Tuning a nanobody against the ATP synthase epsilon chain

The surface this nanobody covers on the ATP synthase epsilon chain from Verrucomicrobiota is a patch of strands and their connecting loops, where hydrophobic side chains lie among polar and charged ones.

Target sequence: MLKLEIITPDAKVLSTEATQVVLPTELGEVGILTGHIPLVTKIVAGELKVVRESGDEFIAVDAGFAKVIGDTISVLTEAAIDVQAIDMAEVEAAQARAEEALRVAAEEGIDYEQLEQLEKNVQFLIAQKLSKSRRR

Starting nanobody: QLQLVESGGGLVQAGGSLRLSCTASGSVFIMGWFRQGPGKEREFVASITWSDGDTYYADSVKGRFTISRDNAKNTLYLQMNSLKSEDTAVYYCAAEAASSYEVSEVHWGKGTRVTVSS

In silico complex, binder last:
Amino acid sequence: MLKLEIITPDAKVLSTEATQVVLPTELGEVGILTGHIPLVTKIVAGELKVVRESGDEFIAVDAGFAKVIGDTISVLTEAAIDVQAIDMAEVEAAQARAEEALRVAAEEGIDYEQLEQLEKNVQFLIAQKLSKSRRR
Amino acid sequence: QLQLVESGGGLVQAGGSLRLSCTASGSVFIMGWFRQGPGKEREFVASITWSDGDTYYADSVKGRFTISRDNAKNTLYLQMNSLKSEDTAVYYCAAEAASSYEVSEVHWGKGTRVTVSS
């Protein structure tokens, strides 16, 4: 059994056991089983899949890191949300606001790093929306 | 099947250096080194993600060992410096085959013996 912990700056959002965890990485989805070679890898905004005998659970995660040591997976991310708890109307409204903020900031010519952060926020909202729509 | 061929083991004096090599027969996602000392369980030494080159080390070897790879030769290296008698072990190459969307099993080499004499 794997032990999965998802940690944000505010709290440990999830602590659970799994038979497999699928991580969203820059290289694509990477499946982790017990006995996986230890690693630290960057994760991207996307869907984290928790596989159990009782069924699959899906978590929308922001960009961050995953550390795999032994049978423990620690995911450090700015935000994570259980896909079942996502309210599609709220996410679509937040996406519209974030996209408008990005458009206005681009027109006002704010610095590159601030623009990147607004784009990152949009990417996480898109990840939430996509993951929720796959799970209806 | 992914095949791993290790080399470079031998006898070396404490404080000395040795370089291990491991050639993989196919595409890999991650490679690493493990070791098993006399009367001990196999333990992790170091790993490297193949495409990105991101490394991770056990605390006991940080600063002394350097893991690296040569993508063109499909070869993993372990440069071991400042060797101690505690580093005496059989060193195993380990790898997971390249899979962007599926789980792969860990493949193991036969091991290469390193003996550090005082």
């Amino acid at each position: 059994m794997l032990k999965l912990e998802i940690i944000t700056p505010d709290a440990k959002v999830l602590s659970t056991e799994a038979t497999q965890v699928v991580l969203p990485t820059e290289l694509g989805e990477v499946g982790i089983l017990t006995g996986h070679i230890p690693l630290v890898t960057k994760i991207v905004a996307g869907e984290l899949k928790v596989v159990r005998e009782s069924g699959d659970e899906f978590i929308a995660v922001d960009a961050g890191f995953a550390k795999v040591i032994g049978d423990t997976i620690s995911v450090l991310t700015e935000a994570a949300i259980d896909v079942q708890a996502i309210d599609m109307a709220e996410v679509e409204a937040a996406q519209a606001r974030a996209e408008e903020a990005l458009r206005v900031a681009a027109e006002e010519g704010i610095d590159y790093e601030q623009l990147e952060q607004l784009e990152k926020n949009v990417q996480f909202l898109i990840a939430q929306k996509l993951s929720k729509s796959r799970r209806r | 099947q992914l095949q791993l061929v290790e080399s470079g083991g031998g006898l070396v004096q404490a404080g000395g250096s040795l370089r291990l090599s491991c050639t993989a027969s196919g595409s890999v996602f991650i490679m690493g080194w493990f070791r098993q000392g006399p009367g001990k369980e196999r333990e992790f030494v170091a790993s490297i993600t193949w495409s990105d080159g991101d490394t991770y080390y056990a605390d006991s070897v940080k600063g002394r060992f350097t893991i690296s790879r040569d993508n063109a030769k499909n070869t993993l290296y372990l440069q071991m410096n400042s060797l101690k008698s505690e580093d005496t072990a059989v060193y195993y190459c380990a790898a997971e085959a390249a899979s962007s969307y599926e789980v792969s099993e860990v493949h193991w080499g036969k091991g290469t013996r390193v003996t550090v004499s005082s």

All structures and effects on binding described here are computed, and none has been tested experimentally. Residues are numbered sequentially along each chain, without an antibody numbering scheme, and belong to the binder unless marked as the target's. Each variant is made from the best design so far, the incumbent, and compared with it.

1. Problem: What does E96Q/V106I, a pair of mutations in the third binding loop (CDR3), do to the starting design? Solution: Predicted affinity rises, and this variant becomes the incumbent. Like the glutamate, Q96 hydrogen-bonds to target H36 and rests against it, but it trades its contacts with target I37 for a hydrogen bond to the backbone of target G31. The longer I106 reaches target H36 as well as I37, and binder F34 now meets target I37. An amide can donate a hydrogen bond where a carboxylate cannot, which may help, though neither mutation can be credited separately.

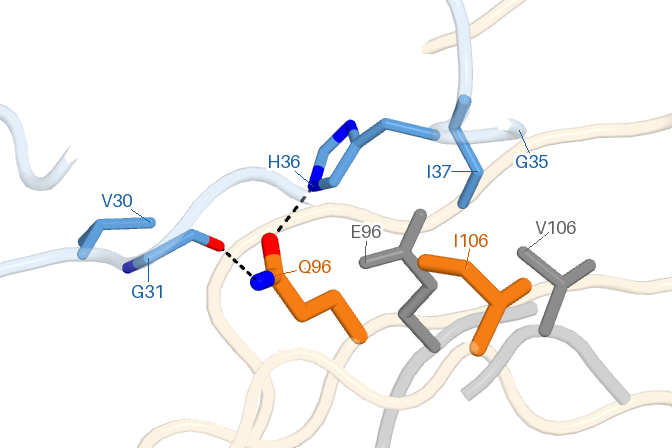
E96Q/V106I beside target G31, H36 and I37, with old side chains gray, new ones orange and target residues blue. These views use one predicted model apiece and draw its polar contacts as dashes; a bond that most other predictions lack is treated as absent in the text.

2. Problem: How does the design respond to S104Y, which puts an aromatic ring in CDR3? Solution: Predicted binding is essentially unchanged, so S104 stays. The serine touches target G31 and hydrogen-bonds to its backbone. Tyrosine gives up that bond and spreads across target Q20, G31 and L33, so the added packing plausibly just offsets the loss.

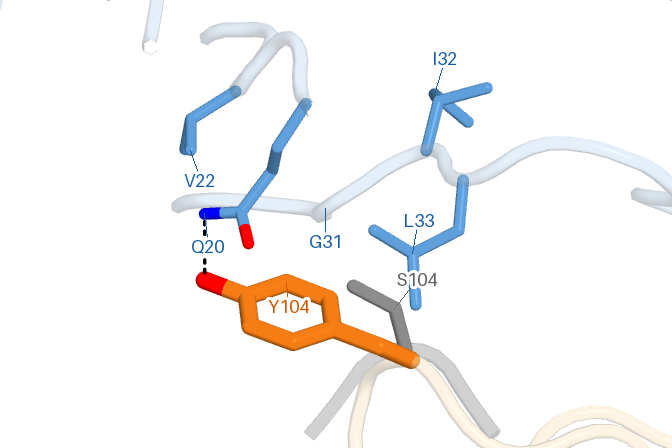
S104Y with target Q20, G31, I32 and L33.

3. Problem: What follows from S47M/S51W, which enlarges one serine just before CDR2 and another within it? Solution: Predicted affinity falls sharply, and the incumbent stands. S47 had hydrogen-bonded to the backbone of target P38, while S51 lay against target L27. The variant cannot be placed reliably on the target, so its contacts are unknown. Methionine lacks the hydroxyl for the bond at 47, a possible cause, but the tryptophan may contribute.

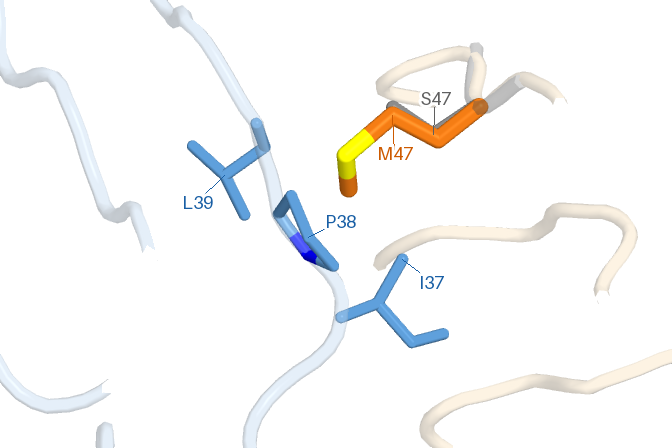
S47M, overlaid on the incumbent's pose, near target I37, P38 and L39.

4. Problem: What is the effect of I30V/S51A, which trims one side chain each in CDR1 and CDR2? Solution: The predicted effect is positive, and both mutations are carried forward. V30 sits against target I37 and L39 as isoleucine did, and A51 keeps the serine's contact with target L27. Elsewhere, binder T49 gains contact with target T41. The smaller residues may let the loops settle differently, but their own contacts do not explain the gain.

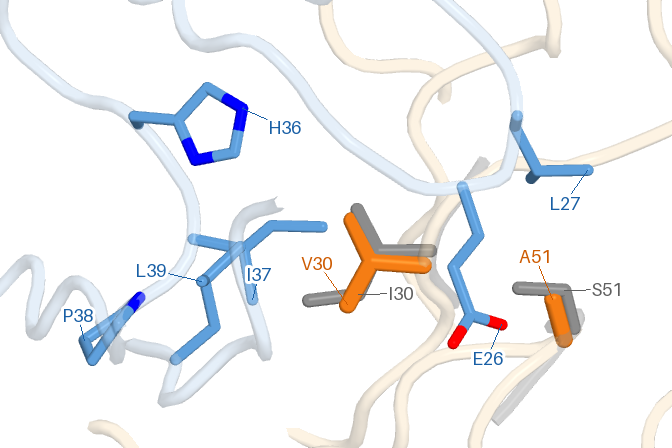
I30V/S51A among target E26, L27, I37 and L39.

5. Problem: How does Q96E/S100L fare, with glutamate and leucine in CDR3? Solution: It is predicted to be strongly deleterious and is set aside. E96 regains its contacts with target I37 but loses the bond to the backbone of target G31. L100 presses on target E29, which serine only grazed. Binder F29 shifts from target T25 to L39, and binder F34 and A94 lose target P38 and I37, respectively. The result agrees with variant 1 in suggesting a preference for glutamine, although leucine beside an acidic residue may also cost something.

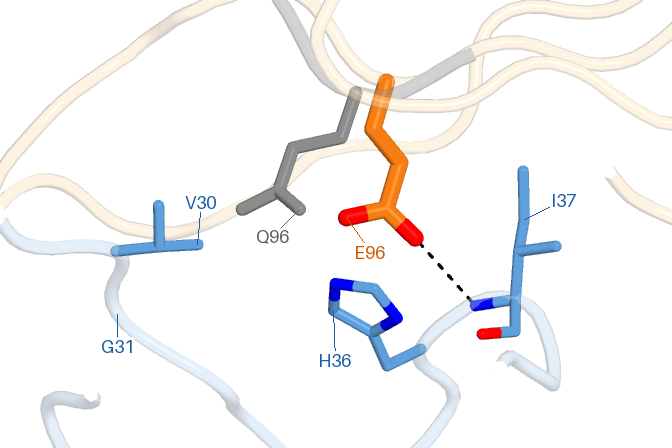
Q96E next to target G31, H36 and I37.

6. Problem: What happens with D52R/V103H, a charge reversal in CDR2 joined to a histidine in CDR3? Solution: Predicted binding is greatly reduced, and neither mutation is kept. D52 had rested on target K42, close to the like charge of target E26, and V103 had touched target Q20, G31 and L33. No dependable binding arrangement emerges for the variant. Arginine might suit the glutamate yet repel the lysine, and histidine might fit the valine's space poorly; their shares cannot be separated.

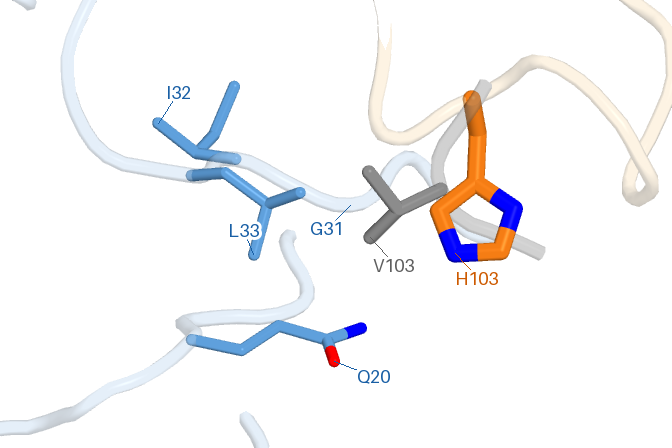
V103H, superimposed on the incumbent's pose, with target Q20, G31 and L33.

7. Problem: Where does Y56W/A94F lead, enlarging residues just after CDR2 and at the base of CDR3? Solution: Predicted affinity falls steeply, leaving the incumbent in place. Y56 had covered target P38, L39, V40, K67 and I69, and A94 had nestled against target I37. The variant's position on the target is uncertain. Crowding at either already packed site is a reasonable guess.

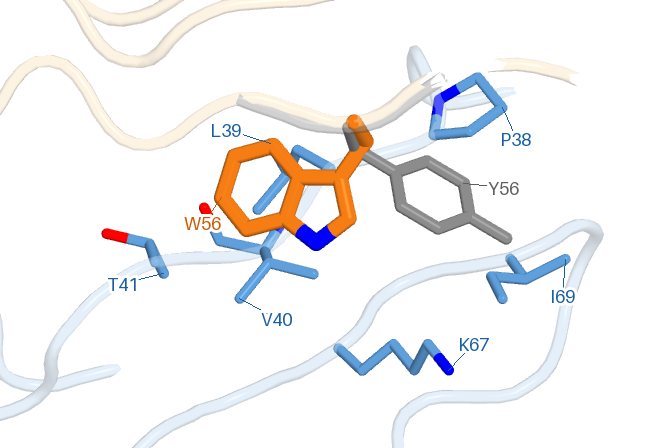
Y56W, placed in the incumbent's pose, by target P38, V40, K67 and I69.

8. Problem: What comes of shortening two side chains through A51G/I106V? Solution: The pair is predicted to be neutral and is not adopted. Where alanine leaned on target L27, G51 only brushes target E26 and L27. V106 retains the contact with target I37, while binder V103 leaves target Q20. Neither removed methyl group appears essential.

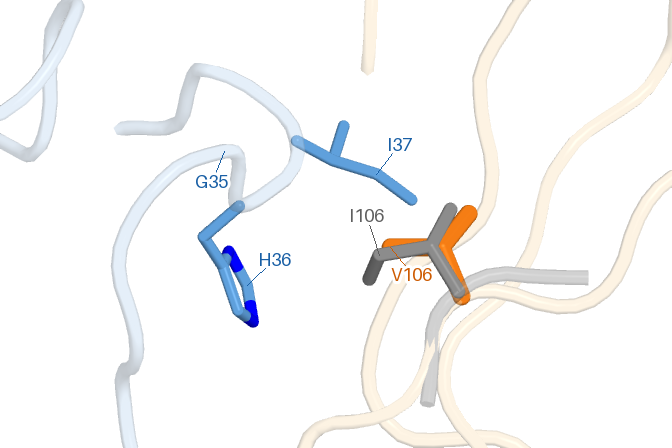
I106V alongside target G35, H36 and I37.

9. Problem: How does I106H, a polar ring late in CDR3, compare with the incumbent? Solution: Predicted affinity holds about level, and isoleucine remains. Histidine preserves the packing against target I37, adds a hydrogen bond to that residue's backbone and touches target H36. The cost of taking a polar ring out of water may cancel these extra interactions.

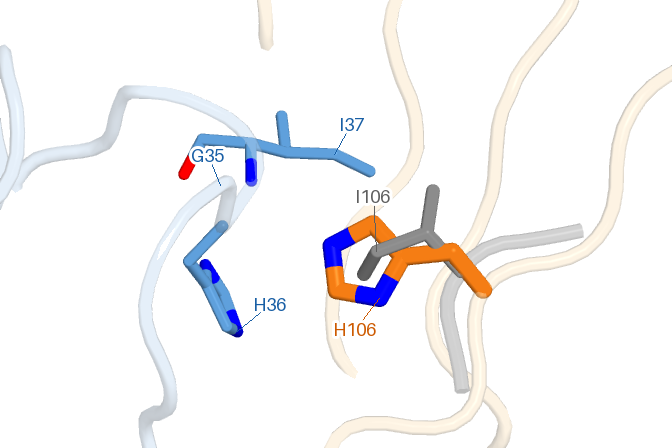
I106H with target G35, H36 and I37.

10. Problem: What do aromatic residues in CDR2 and CDR3 do in A51Y/Q96W? Solution: The predicted effect is strongly negative, and the variant is dropped. A51 had contacted target L27, and Q96 had hydrogen-bonded to target H36 and the backbone of target G31. Modeling gives no trustworthy complex for the variant. Tryptophan probably cannot reproduce the glutamine's bridge, though the pair does not isolate that effect.

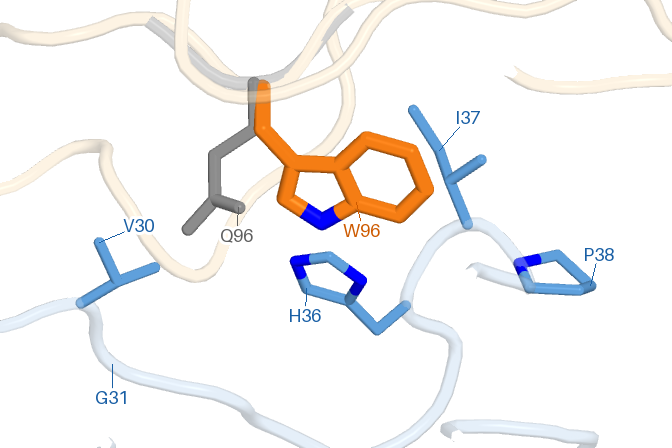
Q96W, overlaid on the incumbent's pose, near target G31, H36 and I37.

11. Problem: What if position 96 stays polar but becomes shorter, as in Q96S? Solution: Predicted binding is reduced, so glutamine is retained. Serine only skims target H36 and I37 and makes neither of the glutamine's hydrogen bonds. Binder S104 picks up a bond to the backbone of target G31 and binder I106 meets target H36, while binder V103 loses target Q20. With the mutation tested alone, the likely lesson is that position 96 needs reach as well as polarity.

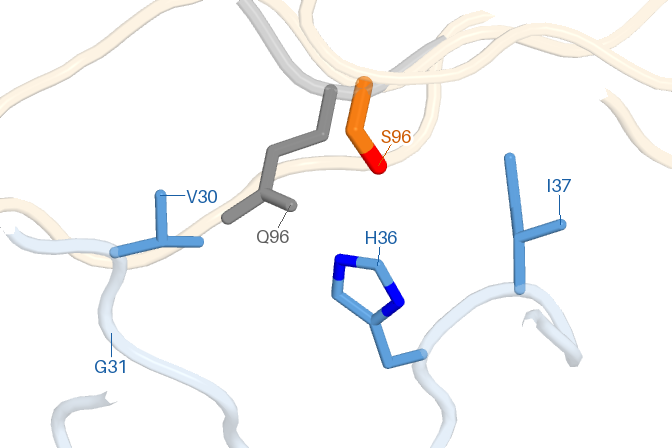
Q96S facing target V30, G31, H36 and I37.

12. Problem: How does A51F, a large hydrophobic ring in CDR2, affect the design? Solution: Its predicted effect is neutral, and the incumbent keeps alanine. Phenylalanine maintains contact with target L27 and extends to target E26, while binder F34 loses target P38. Position 51 seems to have room for a ring, which casts more suspicion on the accompanying mutations in variants 3 and 10.

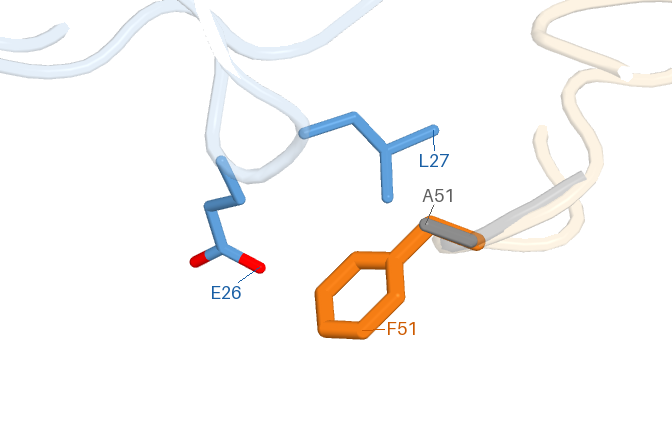
A51F beside target E26 and L27.

13. Problem: What results from D52G/I106V, which removes one side chain and shortens another? Solution: Predicted affinity falls a long way, and the incumbent is unchanged. G52 has no stable contact with the target, whereas aspartate lay against target K42. V106 still meets target I37. Binder F29 gains target L39, but binder F34 and V103 lose target P38 and Q20, respectively. Since I106V is tolerated in variant 8, D52G is the likelier cause, perhaps through the lost lysine contact or a looser loop.

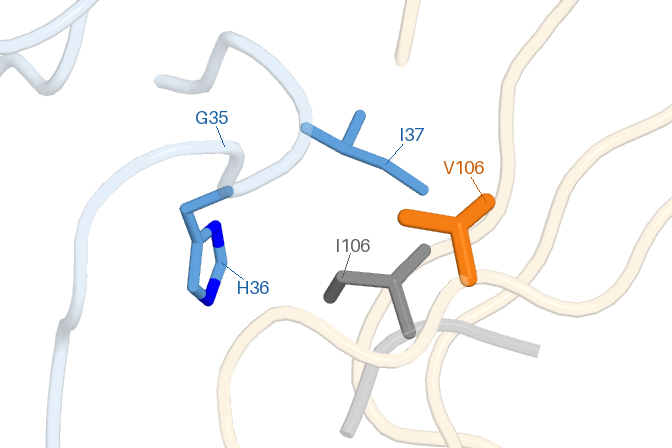
I106V near target G35, H36 and I37.

14. Problem: How does S47F/D52S, in and around CDR2, turn out? Solution: This pair is predicted to be highly deleterious and is discarded. It replaces both the hydroxyl that bonds to the backbone of target P38 and the carboxylate beside target K42, and no convincing placement of the binder remains. Both positions figure in earlier large losses, so either mutation could be responsible.

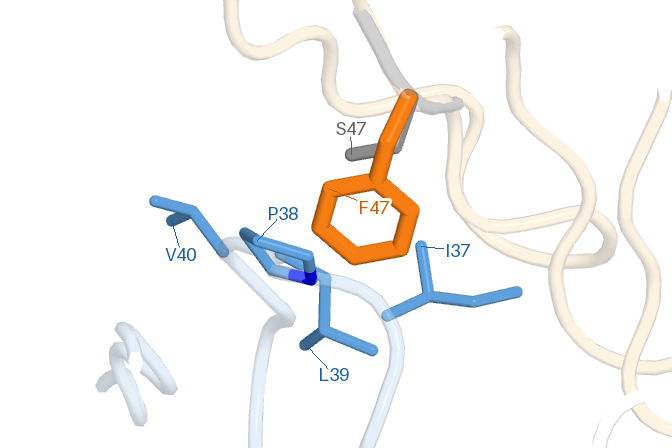
S47F, superimposed on the incumbent's pose, with target I37, P38, L39 and V40.

15. Problem: What does exchanging another CDR2 aspartate for serine, D54S, do? Solution: Predicted binding is improved, making this the new incumbent. D54 had hydrogen-bonded to the backbone of target K42, whereas S54 lies against target V40. Binder T49 gains a bond to the backbone of target V40, and binder S104 settles on target I32 and L33. Meanwhile binder F34 loses target P38, and binder V103 loses target Q20 and L33. A small neutral residue may let CDR2 sit more comfortably along this strand, outweighing the lost contacts.

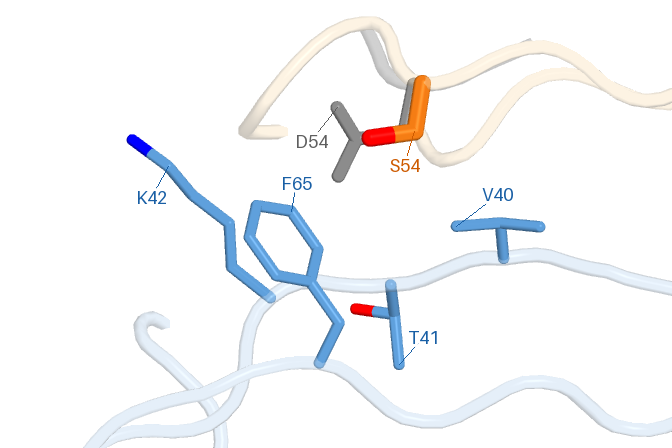
D54S next to target V40, T41 and K42.

16. Problem: What is the outcome of T49M/A94I, with larger hydrophobic residues in CDR2 and at the base of CDR3? Solution: The predicted effect is very negative, so neither is carried forward. M49 contacts target L39 and T41 but lacks the threonine's bond to the backbone of target V40. I94 touches target I37 as alanine did, while binder F34 loses that residue. Binder F29 moves from target T25 and T41 to L27, and binder S104 bonds to the backbone of target G31. The missing hydroxyl, crowding around target I37, or both could explain the loss.

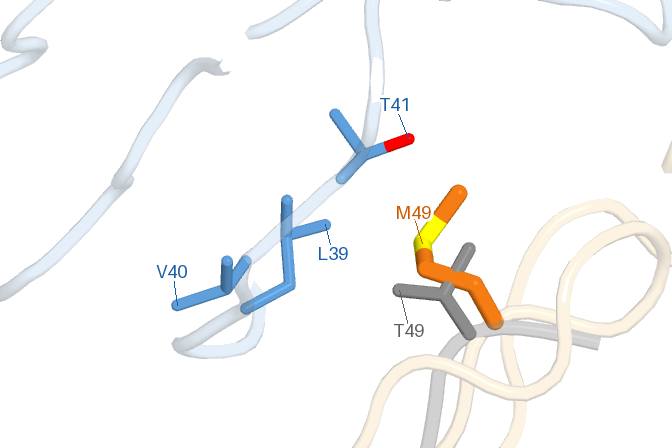
T49M along target L39, V40 and T41.

17. Problem: How does a long, positively charged side chain behave in Q96R? Solution: Predicted affinity falls drastically, and Q96 stays. The glutamine had linked target H36 to the backbone of target G31, but with arginine the model finds no reliable fit. Arginine can donate hydrogen bonds too, so its length or charge is the probable difficulty.

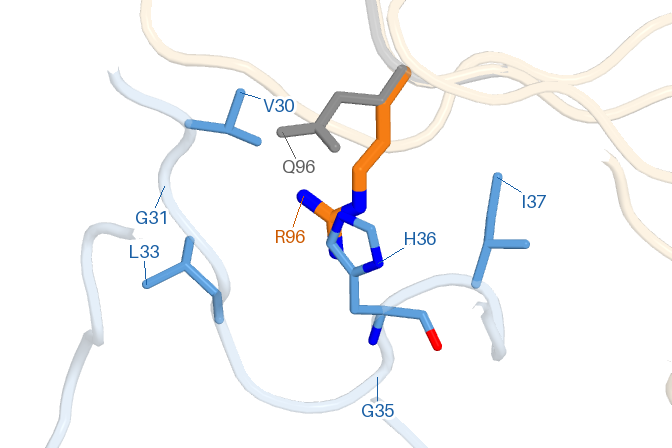
Q96R, placed in the incumbent's pose, among target G31, L33, H36 and I37.

18. Problem: What happens when D52Y puts an aromatic ring in CDR2? Solution: Predicted binding is severely reduced, and the incumbent is retained. There, D52 rests on target K42 and hydrogen-bonds to its backbone, despite the nearby negative charge of target E26. The tyrosine variant yields no well-defined complex. This single mutation suggests that the aspartate's fit to the lysine is worth more than relief from that repulsion.

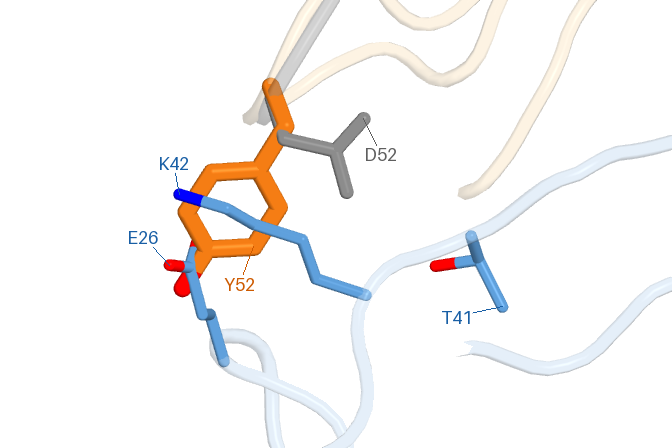
D52Y, overlaid on the incumbent's pose, by target E26, T41 and K42.

The best design overall is variant 15, which carries I30V/S51A/D54S/E96Q/V106I. Its predicted binding is far better than that of the start, and its modeled interface is moderately confident.

Final sequence: QLQLVESGGGLVQAGGSLRLSCTASGSVFVMGWFRQGPGKEREFVASITWADGSTYYADSVKGRFTISRDNAKNTLYLQMNSLKSEDTAVYYCAAQAASSYEVSEIHWGKGTRVTVSS

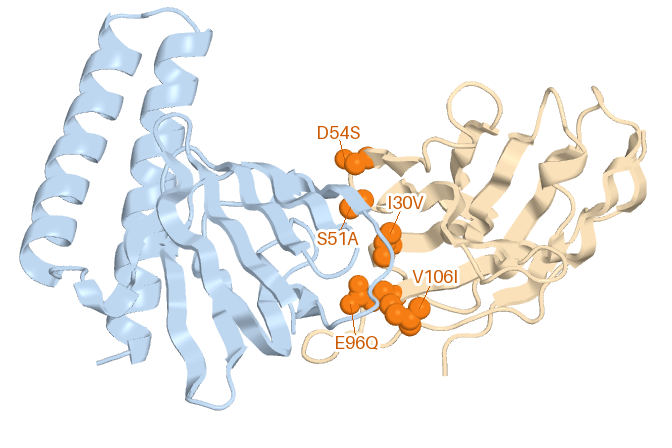
The whole final complex, with the target pale blue, the binder pale orange and the side chains that differ from the start as orange spheres.

Against this target, the predictions favor a binder that covers the hydrophobic stretch from target I37 to V40 and hydrogen-bonds to the backbone along and around it. Binder F34, A94 and I106 gather around target I37, binder V30 meets target L39, and binder F44 and Y56 cover target P38, with the tyrosine extending to target V40 and I69. Binder F29 adds aromatic packing on target T25, V30 and T41.

The clearest preferences, supported by single mutations, are polar. Position 96 favors glutamine, a neutral amide long enough to bridge target G31 and H36, over serine or arginine. Position 52 favors aspartate against target K42, and every variant replacing it fares much worse, whereas nearby position 54 favors serine over aspartate. The small hydroxyl residues S47 and T49, bonded to the backbone of target P38 and V40, also look worth preserving, though that evidence comes from paired mutations.

Positions 51, 104 and 106 appear permissive, but extra contacts from rings there bring no predicted gain. The predictions argue against charge or bulk at 96, against losing the aspartate at 52 and, more tentatively, against larger side chains at 47, 49, 56 and 94.